The target is the cation tolerance protein CutA from an unclassified Candidatus Omnitrophota bacterium.

Target sequence: MQGVVVLTTAPDLKSANAIAKSLVTQKLAACVSVRSGFVSTYSWKGKIEKSNETVLLIKTLKKKFQGVKKAIRAMHPYELPEIIALPMVEVSKEYLSWMAEAVG

Starting antibody Fv, with its heavy (H:) and light (L:) chains each numbered sequentially: VH: QVQLQESGPGLVKPSETLSLTCTVSGYSISNGYIHGWIRQPPGKGLEWIGSILNNYYSYYNPSLKTRVTISVDTSKNQFSLKLSSVTAADTAVYYCARQRKPRGVHGGDPDSALDIWGQGTMVTVSS VL: QSALTQPPSASGSPGQSVTISCTGTSSDLGENNYVSWYQQHPGKAPKLMIYETDERASGVPDRFSGSKSGNTASLTVSGLQAEDEADYYCSSNRKVLVLVFGGGTKLTVL

Structure prediction before any mutation:
Amino acid sequence: MQGVVVLTTAPDLKSANAIAKSLVTQKLAACVSVRSGFVSTYSWKGKIEKSNETVLLIKTLKKKFQGVKKAIRAMHPYELPEIIALPMVEVSKEYLSWMAEAVG
Amino acid sequence: QVQLQESGPGLVKPSETLSLTCTVSGYSISNGYIHGWIRQPPGKGLEWIGSILNNYYSYYNPSLKTRVTISVDTSKNQFSLKLSSVTAADTAVYYCARQRKPRGVHGGDPDSALDIWGQGTMVTVSS
Amino acid sequence: QSALTQPPSASGSPGQSVTISCTGTSSDLGENNYVSWYQQHPGKAPKLMIYETDERASGVPDRFSGSKSGNTASLTVSGLQAEDEADYYCSSNRKVLVLVFGGGTKLTVL
Repeated sequence: MQGVVVLTTAPDLKSANAIAKSLVTQKLAACVSVRSGFVSTYSWKGKIEKSNETVLLIKTLKKKFQGVKKAIRAMHPYELPEIIALPMVEVSKEYLSWMAEAVG
Repeated sequence: QVQLQESGPGLVKPSETLSLTCTVSGYSISNGYIHGWIRQPPGKGLEWIGSILNNYYSYYNPSLKTRVTISVDTSKNQFSLKLSSVTAADTAVYYCARQRKPRGVHGGDPDSALDIWGQGTMVTVSS
Repeated sequence: QSALTQPPSASGSPGQSVTISCTGTSSDLGENNYVSWYQQHPGKAPKLMIYETDERASGVPDRFSGSKSGNTASLTVSGLQAEDEADYYCSSNRKVLVLVFGGGTKLTVL
């Protein structure tokens, strides 16, 4: 049983909070933390662009990733949303057990 | 063939609620498309009313926000507009439309162009 | 008052080129705002002509082109034809799902 943090971004709190509520309600995530105030700098169509973004930290199990990805793509305002998973290299046993129950 | 068609009463009394439905043919409304409503008073320009991604969340024109609700009925392949407390200023042709999602990574291409339109329905607000 | 400013009218003779401008603030039509253009014949629904500032919609002839410089977007119609006589609207979005329109330009083919 392996925990992951899935990262995605959204243009504002409205869309981020809707995605977060949906993931928790569907038991695809145990917890989603949302933080605005990020600036993303990237290359797009030969230009350097900047976007103000809201980041979602989605705490769940690795086995839930495909469901999380599908749900995000269905709700996301971007056609090409960032969806990446980071492994929880270390996690307390009690927190991992709680996550498993929350998405269980 | 893809089609959007507005329906609803053409005449609404002042202070009542304007209610319109858009019926979608040729694709499933639940395929992640964005849908919106636009109006055009007689002889005037286009005004965006609001847009919705299914029933997940919506955005409204700030000038109308307190009076507008857009909703989706996926089982009927329809979406709707309710505009409360209407006055003569709300007399217009009302269009439903499909709206593109931004294509860029991180929202770098924020274009949300309206790629398919209904034919429009005239709504007159009068006693 | 429209958020985007367009000239109220434009004209050209058949075969000529006409350019319609659309100007906004940095927040409405800045470096990170893309523009779409719509054609509307009398009594008809608008039709998408240009999206993402310079991409033609399906079925739109290549004599229609879009561009942007600074806070001004431009629609150019080359090889002007009688059927191009219509109202033209620009639109931009500051964020996903949030649209603003120009006031429209009546294009007359002389």

All structures and binding outcomes here are computed predictions, not measurements.

The first variant pairs H:Lys101→Met in CDR-H3 with L:Lys95→Met in CDR-L3, and it is predicted to bind much more weakly than the starting design. H:Lys101 hydrogen-bonds to the backbone of the target's His76 and lies against Pro77 and Glu79 (unprefixed residues are always the target's), while L:Lys95 has no stable contact. The variant cannot be placed reliably on CutA. Methionine's inability to donate that hydrogen bond is a plausible cause. The starting design remains the template, the best so far and the base for further swaps.

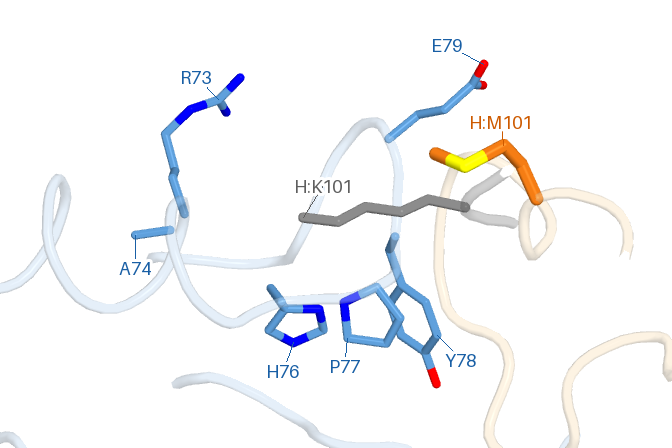
H:Lys101→Met near His76, Pro77 and Glu79, with the old side chain in gray, the new one in orange and target residues in blue. The close-ups each come from a single predicted structure, whose polar contacts are dashed; only those that persist from model to model count as bonds in the text.

In CDR-H2, H:Leu53→Asn with H:Tyr57→Gly also gives much weaker predicted binding. The leucine rests on Met75, which asparagine only grazes. The tyrosine covers Lys14, Ser15 and Ala18 and hydrogen-bonds to the Met75 backbone, and glycine keeps none of this. The antibody shifts and loses some CDR-H3 contacts too, suggesting that these bulky side chains help hold it in place.

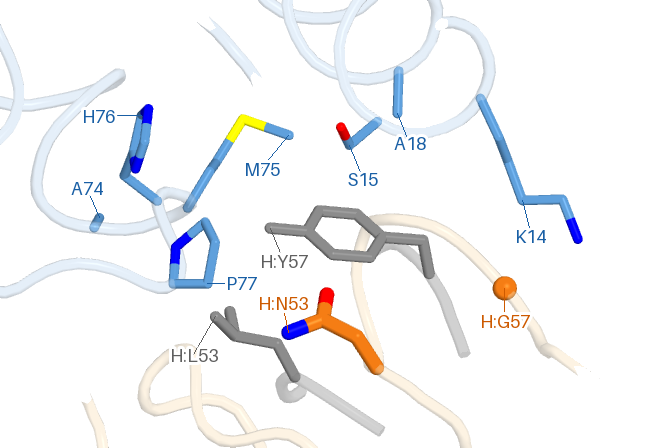
H:Tyr57→Gly and H:Leu53→Asn beside Lys14, Ser15, Ala18 and Met75.

With H:Gly107→Gln and H:Gly108→Leu in CDR-H3, the antibody is predicted to bind more weakly. Both glycines lightly brush the target around Tyr42 and Ser51. Their replacements make backbone hydrogen bonds to Tyr78 and Ser51, respectively, but H:His106 loses its hold on Ser40 and Ser51, and L:Tyr34 its bond to Glu49. Side chains here may force the loop to rearrange.

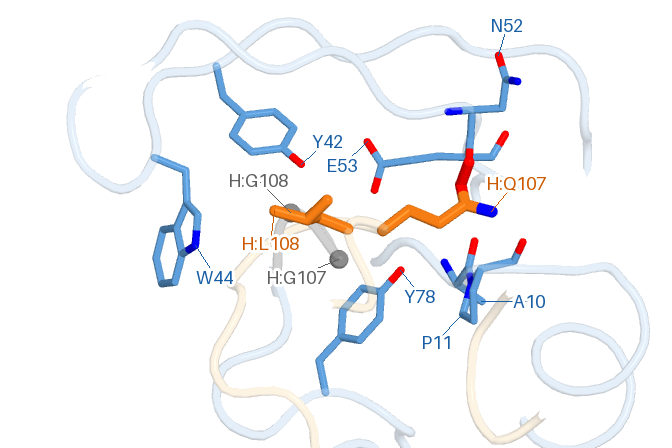
H:Gly107→Gln and H:Gly108→Leu near Tyr42, Trp44 and Tyr78.

A variant carrying H:Gly104→Gln and H:Val105→Pro, in the same loop, is predicted to bind more tightly. Glutamine lies against Tyr42 and Trp44, where glycine offered only glancing contact, and proline trades valine's contacts with Tyr42 and Leu80 for Trp44. H:Arg103 also reaches Trp44, and H:His106 gains hydrogen bonds to Thr9 and Tyr78. Fuller coverage of the aromatic rings and a stiffer loop may both contribute. This becomes the template.

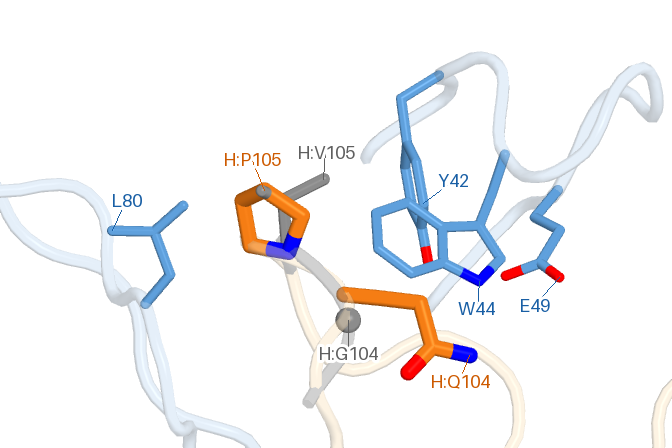
H:Gly104→Gln and H:Val105→Pro beside Tyr42, Trp44 and Leu80.

Combining H:Leu53→Tyr, H:Tyr57→Leu and, in CDR-L2, L:Asp54→Pro weakens predicted binding. The new tyrosine keeps leucine's contacts with Met75 and Pro77 and adds a hydrogen bond to the His76 backbone. Leucine at H:57 gives up Ala18 and the bond to Met75, though H:Tyr56 takes over both. The clearest uncompensated loss, and a possible cause, is the salt bridge from L:Asp54 to Lys45.

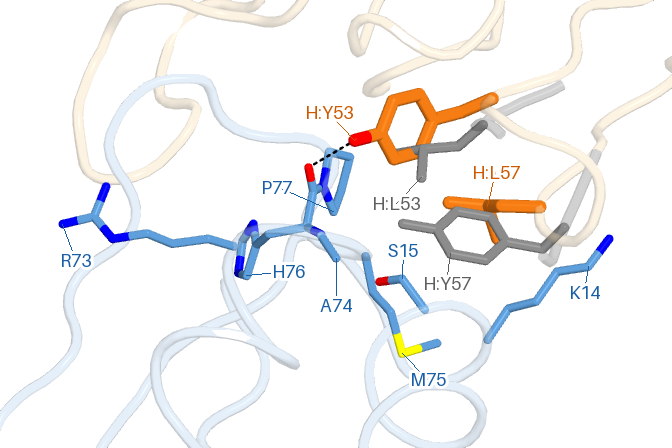
H:Tyr57→Leu and H:Leu53→Tyr near Lys14, Ser15, Met75 and His76.

Next come H:Tyr56→Ala and H:Gly107→Leu, which together are predicted to bind far more weakly. Alanine still touches Met75, with less surface than tyrosine, and leucine, like glycine before it, only skims the target. Meanwhile H:Gln104 leaves Tyr42, and H:His106 loses its bonds to Thr9 and Tyr78. Again, a side chain at H:107 coincides with disruption of its neighbor.

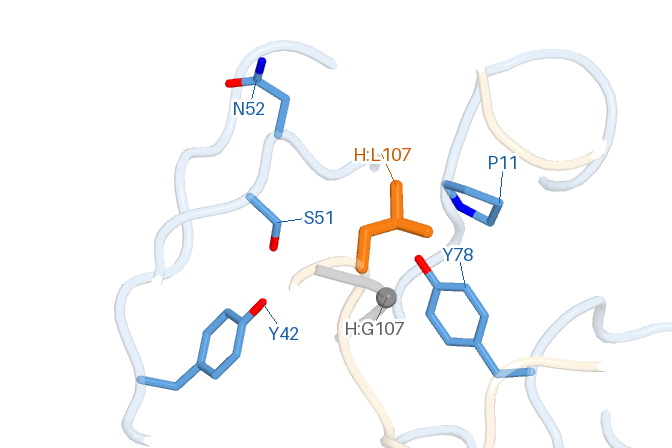
H:Gly107→Leu among Pro11, Tyr42, Ser51 and Tyr78.

For H:Arg103→Lys with H:Gln104→Pro, the prediction is weaker binding. Both positions keep touching Trp44, but proline misses the Tyr42 contact that glutamine makes. Although the loop gains backbone hydrogen bonds farther along, H:Lys101 comes away from His76, Pro77 and Tyr78. Proline's constrained backbone may be pulling it out of position.

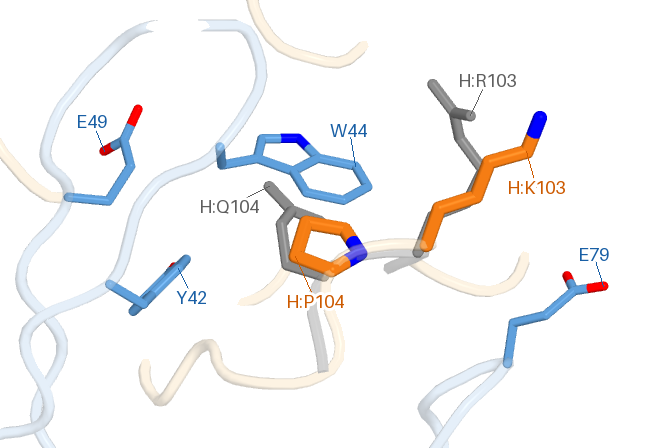
H:Arg103→Lys and H:Gln104→Pro near Tyr42 and Trp44.

The combination of H:Leu53→Val, H:Tyr59→Trp and H:Lys101→Tyr is predicted to bind much more weakly. In the template, H:Leu53 covers Met75 and Pro77, H:Tyr59 hydrogen-bonds to Asp12 and leans on Lys14, and H:Lys101 runs along His76 to Glu79. No dependable complex emerges, so the blame cannot be divided, although both variants lacking H:Lys101 have ended this way.

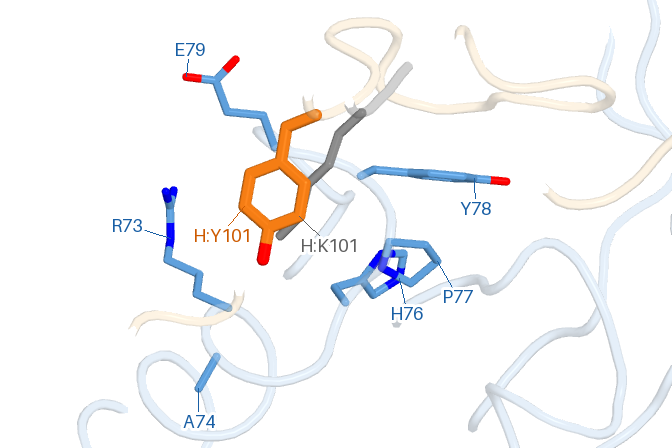
H:Lys101→Tyr beside His76, Pro77, Tyr78 and Glu79.

Predicted binding is also far weaker with H:Tyr56→Gly and H:Pro102→Arg. The tyrosine normally touches Met75, and the proline shares a backbone-to-backbone hydrogen bond with Glu79. The variant's placement is too uncertain to show new contacts. Arginine could in principle make the same bond, but proline may hold the loop in the shape it requires.

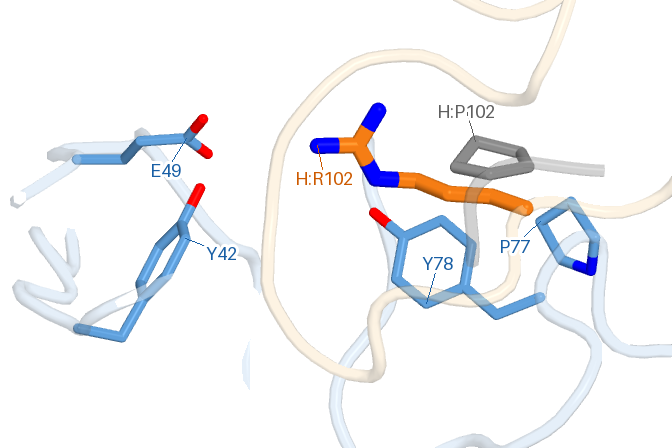
H:Pro102→Arg near Pro77 and Tyr78.

Swapping H:Pro105→Ala and H:Gly108→Leu yields a variant predicted to bind more weakly. Alanine abandons proline's contact with Trp44 and only brushes Leu80 and nearby residues, while leucine loses glycine's backbone bond to Tyr42. H:Gln104 and H:His106 shed contacts as well, consistent with a loop whose fit depends on proline's rigidity, glycine's small size, or both.

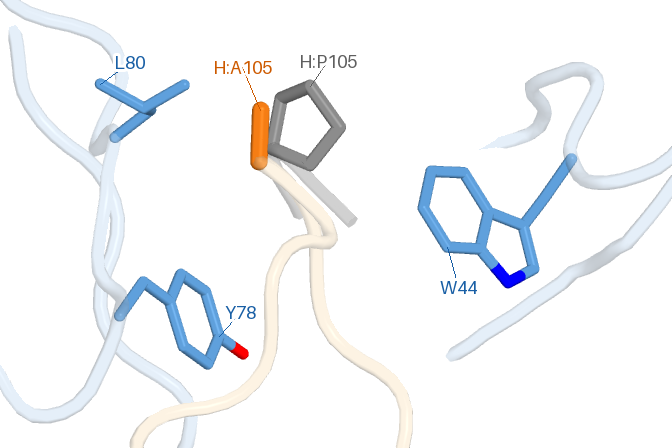
H:Pro105→Ala near Trp44, Tyr78 and Leu80.

H:Asp109→Asn together with L:Lys95→Gly is predicted to bind more tightly. The aspartate formed a salt bridge with Lys45 in the starting design, but in this template it merely grazes Glu49. Neither new residue has a lasting target contact, though L:Tyr34 now settles against Glu49. Removing a negative charge near that glutamate may help, but the contacts leave the cause open. Both swaps enter the template.

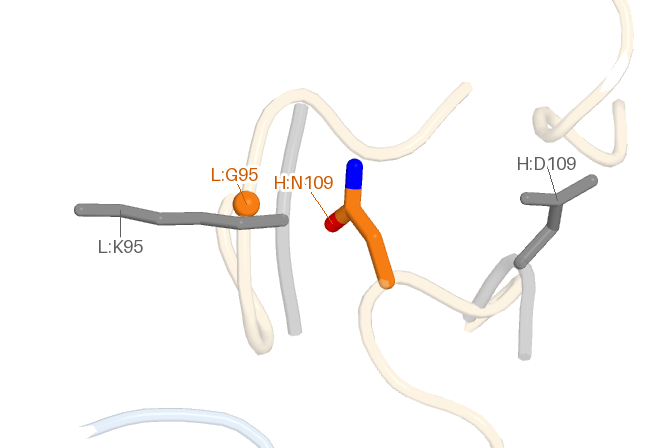
H:Asp109→Asn and L:Lys95→Gly, with the old binder laid onto the new pose and no target residue close enough to draw.

With H:Asn54→Gly in CDR-H2 and H:Arg103→Pro, predicted binding is essentially unchanged. H:54 stays clear of the target either way. Proline preserves arginine's contact with Trp44 and removes a positive charge close to Lys45, without evident benefit. The template stays as it is.

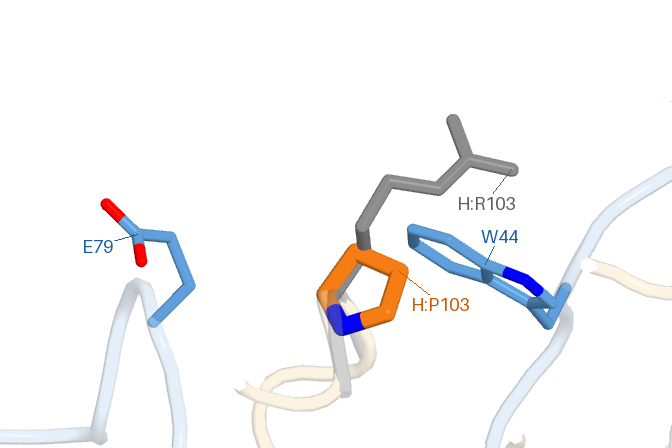
H:Arg103→Pro near Trp44 and Glu79.

H:Asn54→Gly returns alongside H:Pro110→Gly in CDR-H3 and L:Asn33→Ser in CDR-L1, and this variant is predicted to bind more tightly. None of these positions holds a contact with CutA before or after, but L:Val96 gains one with Pro77. The loops may be settling differently, though the contacts do not really explain the gain. This is the new template.

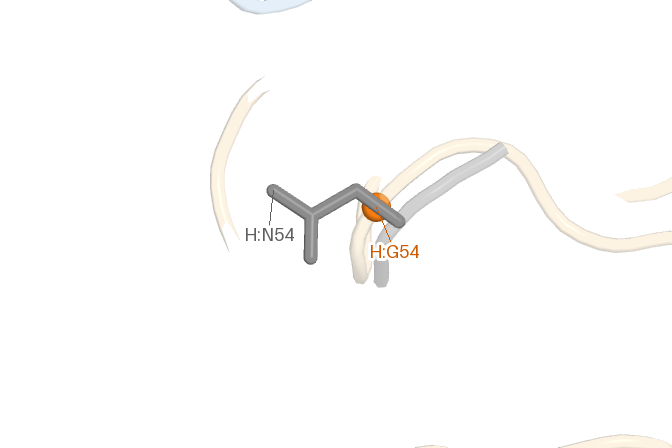
H:Asn54→Gly, with no target residue close enough to draw.

A variant with H:Tyr59→Phe, H:Gly108→Lys and, in CDR-L2, L:Glu52→Lys is predicted to bind much more weakly. Phenylalanine still lies against Asp12 and Lys14 but lacks the hydroxyl that bonds to Asp12. Lysine at H:108 gains a salt bridge to Glu49 and loses glycine's backbone bond, which in this template goes to Tyr78. At L:52, a salt bridge to Lys45 gives way to two positive charges side by side, a likely penalty.

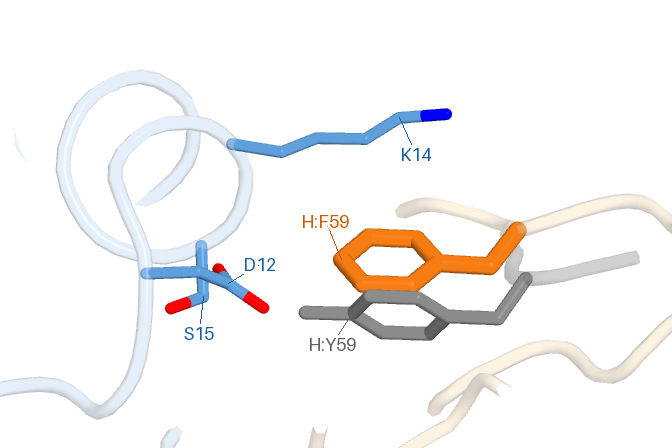
H:Tyr59→Phe beside Asp12, Lys14 and Ser15.

The best design is therefore the template carrying H:Asn54→Gly, H:Gly104→Gln, H:Val105→Pro, H:Asp109→Asn, H:Pro110→Gly, L:Asn33→Ser and L:Lys95→Gly. Its interface is modelled with confidence, and it is predicted to bind much more tightly than the starting antibody.

Final sequence: VH: QVQLQESGPGLVKPSETLSLTCTVSGYSISNGYIHGWIRQPPGKGLEWIGSILGNYYSYYNPSLKTRVTISVDTSKNQFSLKLSSVTAADTAVYYCARQRKPRQPHGGNGDSALDIWGQGTMVTVSS VL: QSALTQPPSASGSPGQSVTISCTGTSSDLGENSYVSWYQQHPGKAPKLMIYETDERASGVPDRFSGSKSGNTASLTVSGLQAEDEADYYCSSNRGVLVLVFGGGTKLTVL

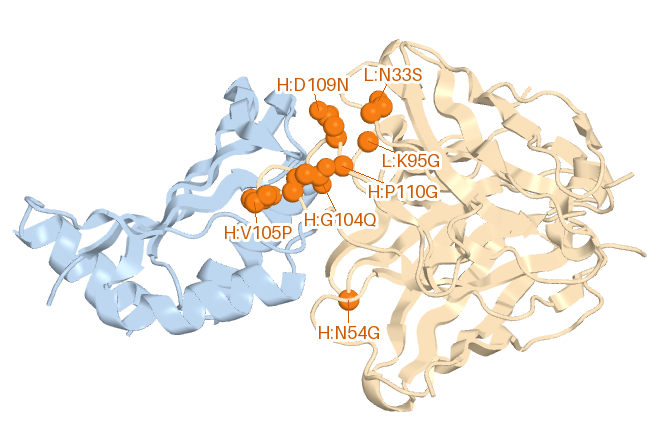
The final complex, with the target in pale blue, the binder in pale orange and side chains that differ from the start as orange spheres.

Because the swaps came in groups, lessons about single positions are inferences. On CutA's helices and the adjoining loops, the predictions favor bulky CDR-H2 side chains: H:Leu53 and H:Tyr56 on Met75, H:Tyr57 across Lys14, Ser15 and Ala18, and H:Tyr59 with its hydroxyl on Asp12. Along His76 to Glu79, they favor a long hydrogen-bond donor, H:Lys101, followed by the rigid H:Pro102.

At Tyr42 and Trp44, the preference is for H:Gln104 to cover the rings, with proline next to it at H:105, while H:103 seems to accept arginine or proline. H:His106 hydrogen-bonds to Thr9 and Glu53, with glycines at H:107 and H:108 apparently giving it room. Lys45 suits the acidic L:Glu52, L:Asp54 and L:Glu55, and Glu49 suits the neutral hydroxyl of L:Tyr34.

The predictions argue against shrinking the CDR-H2 contact residues, replacing H:Lys101, adding side chains at H:107 or H:108, and stripping or reversing the negative charge around Lys45, even when the variant gains a new bond elsewhere.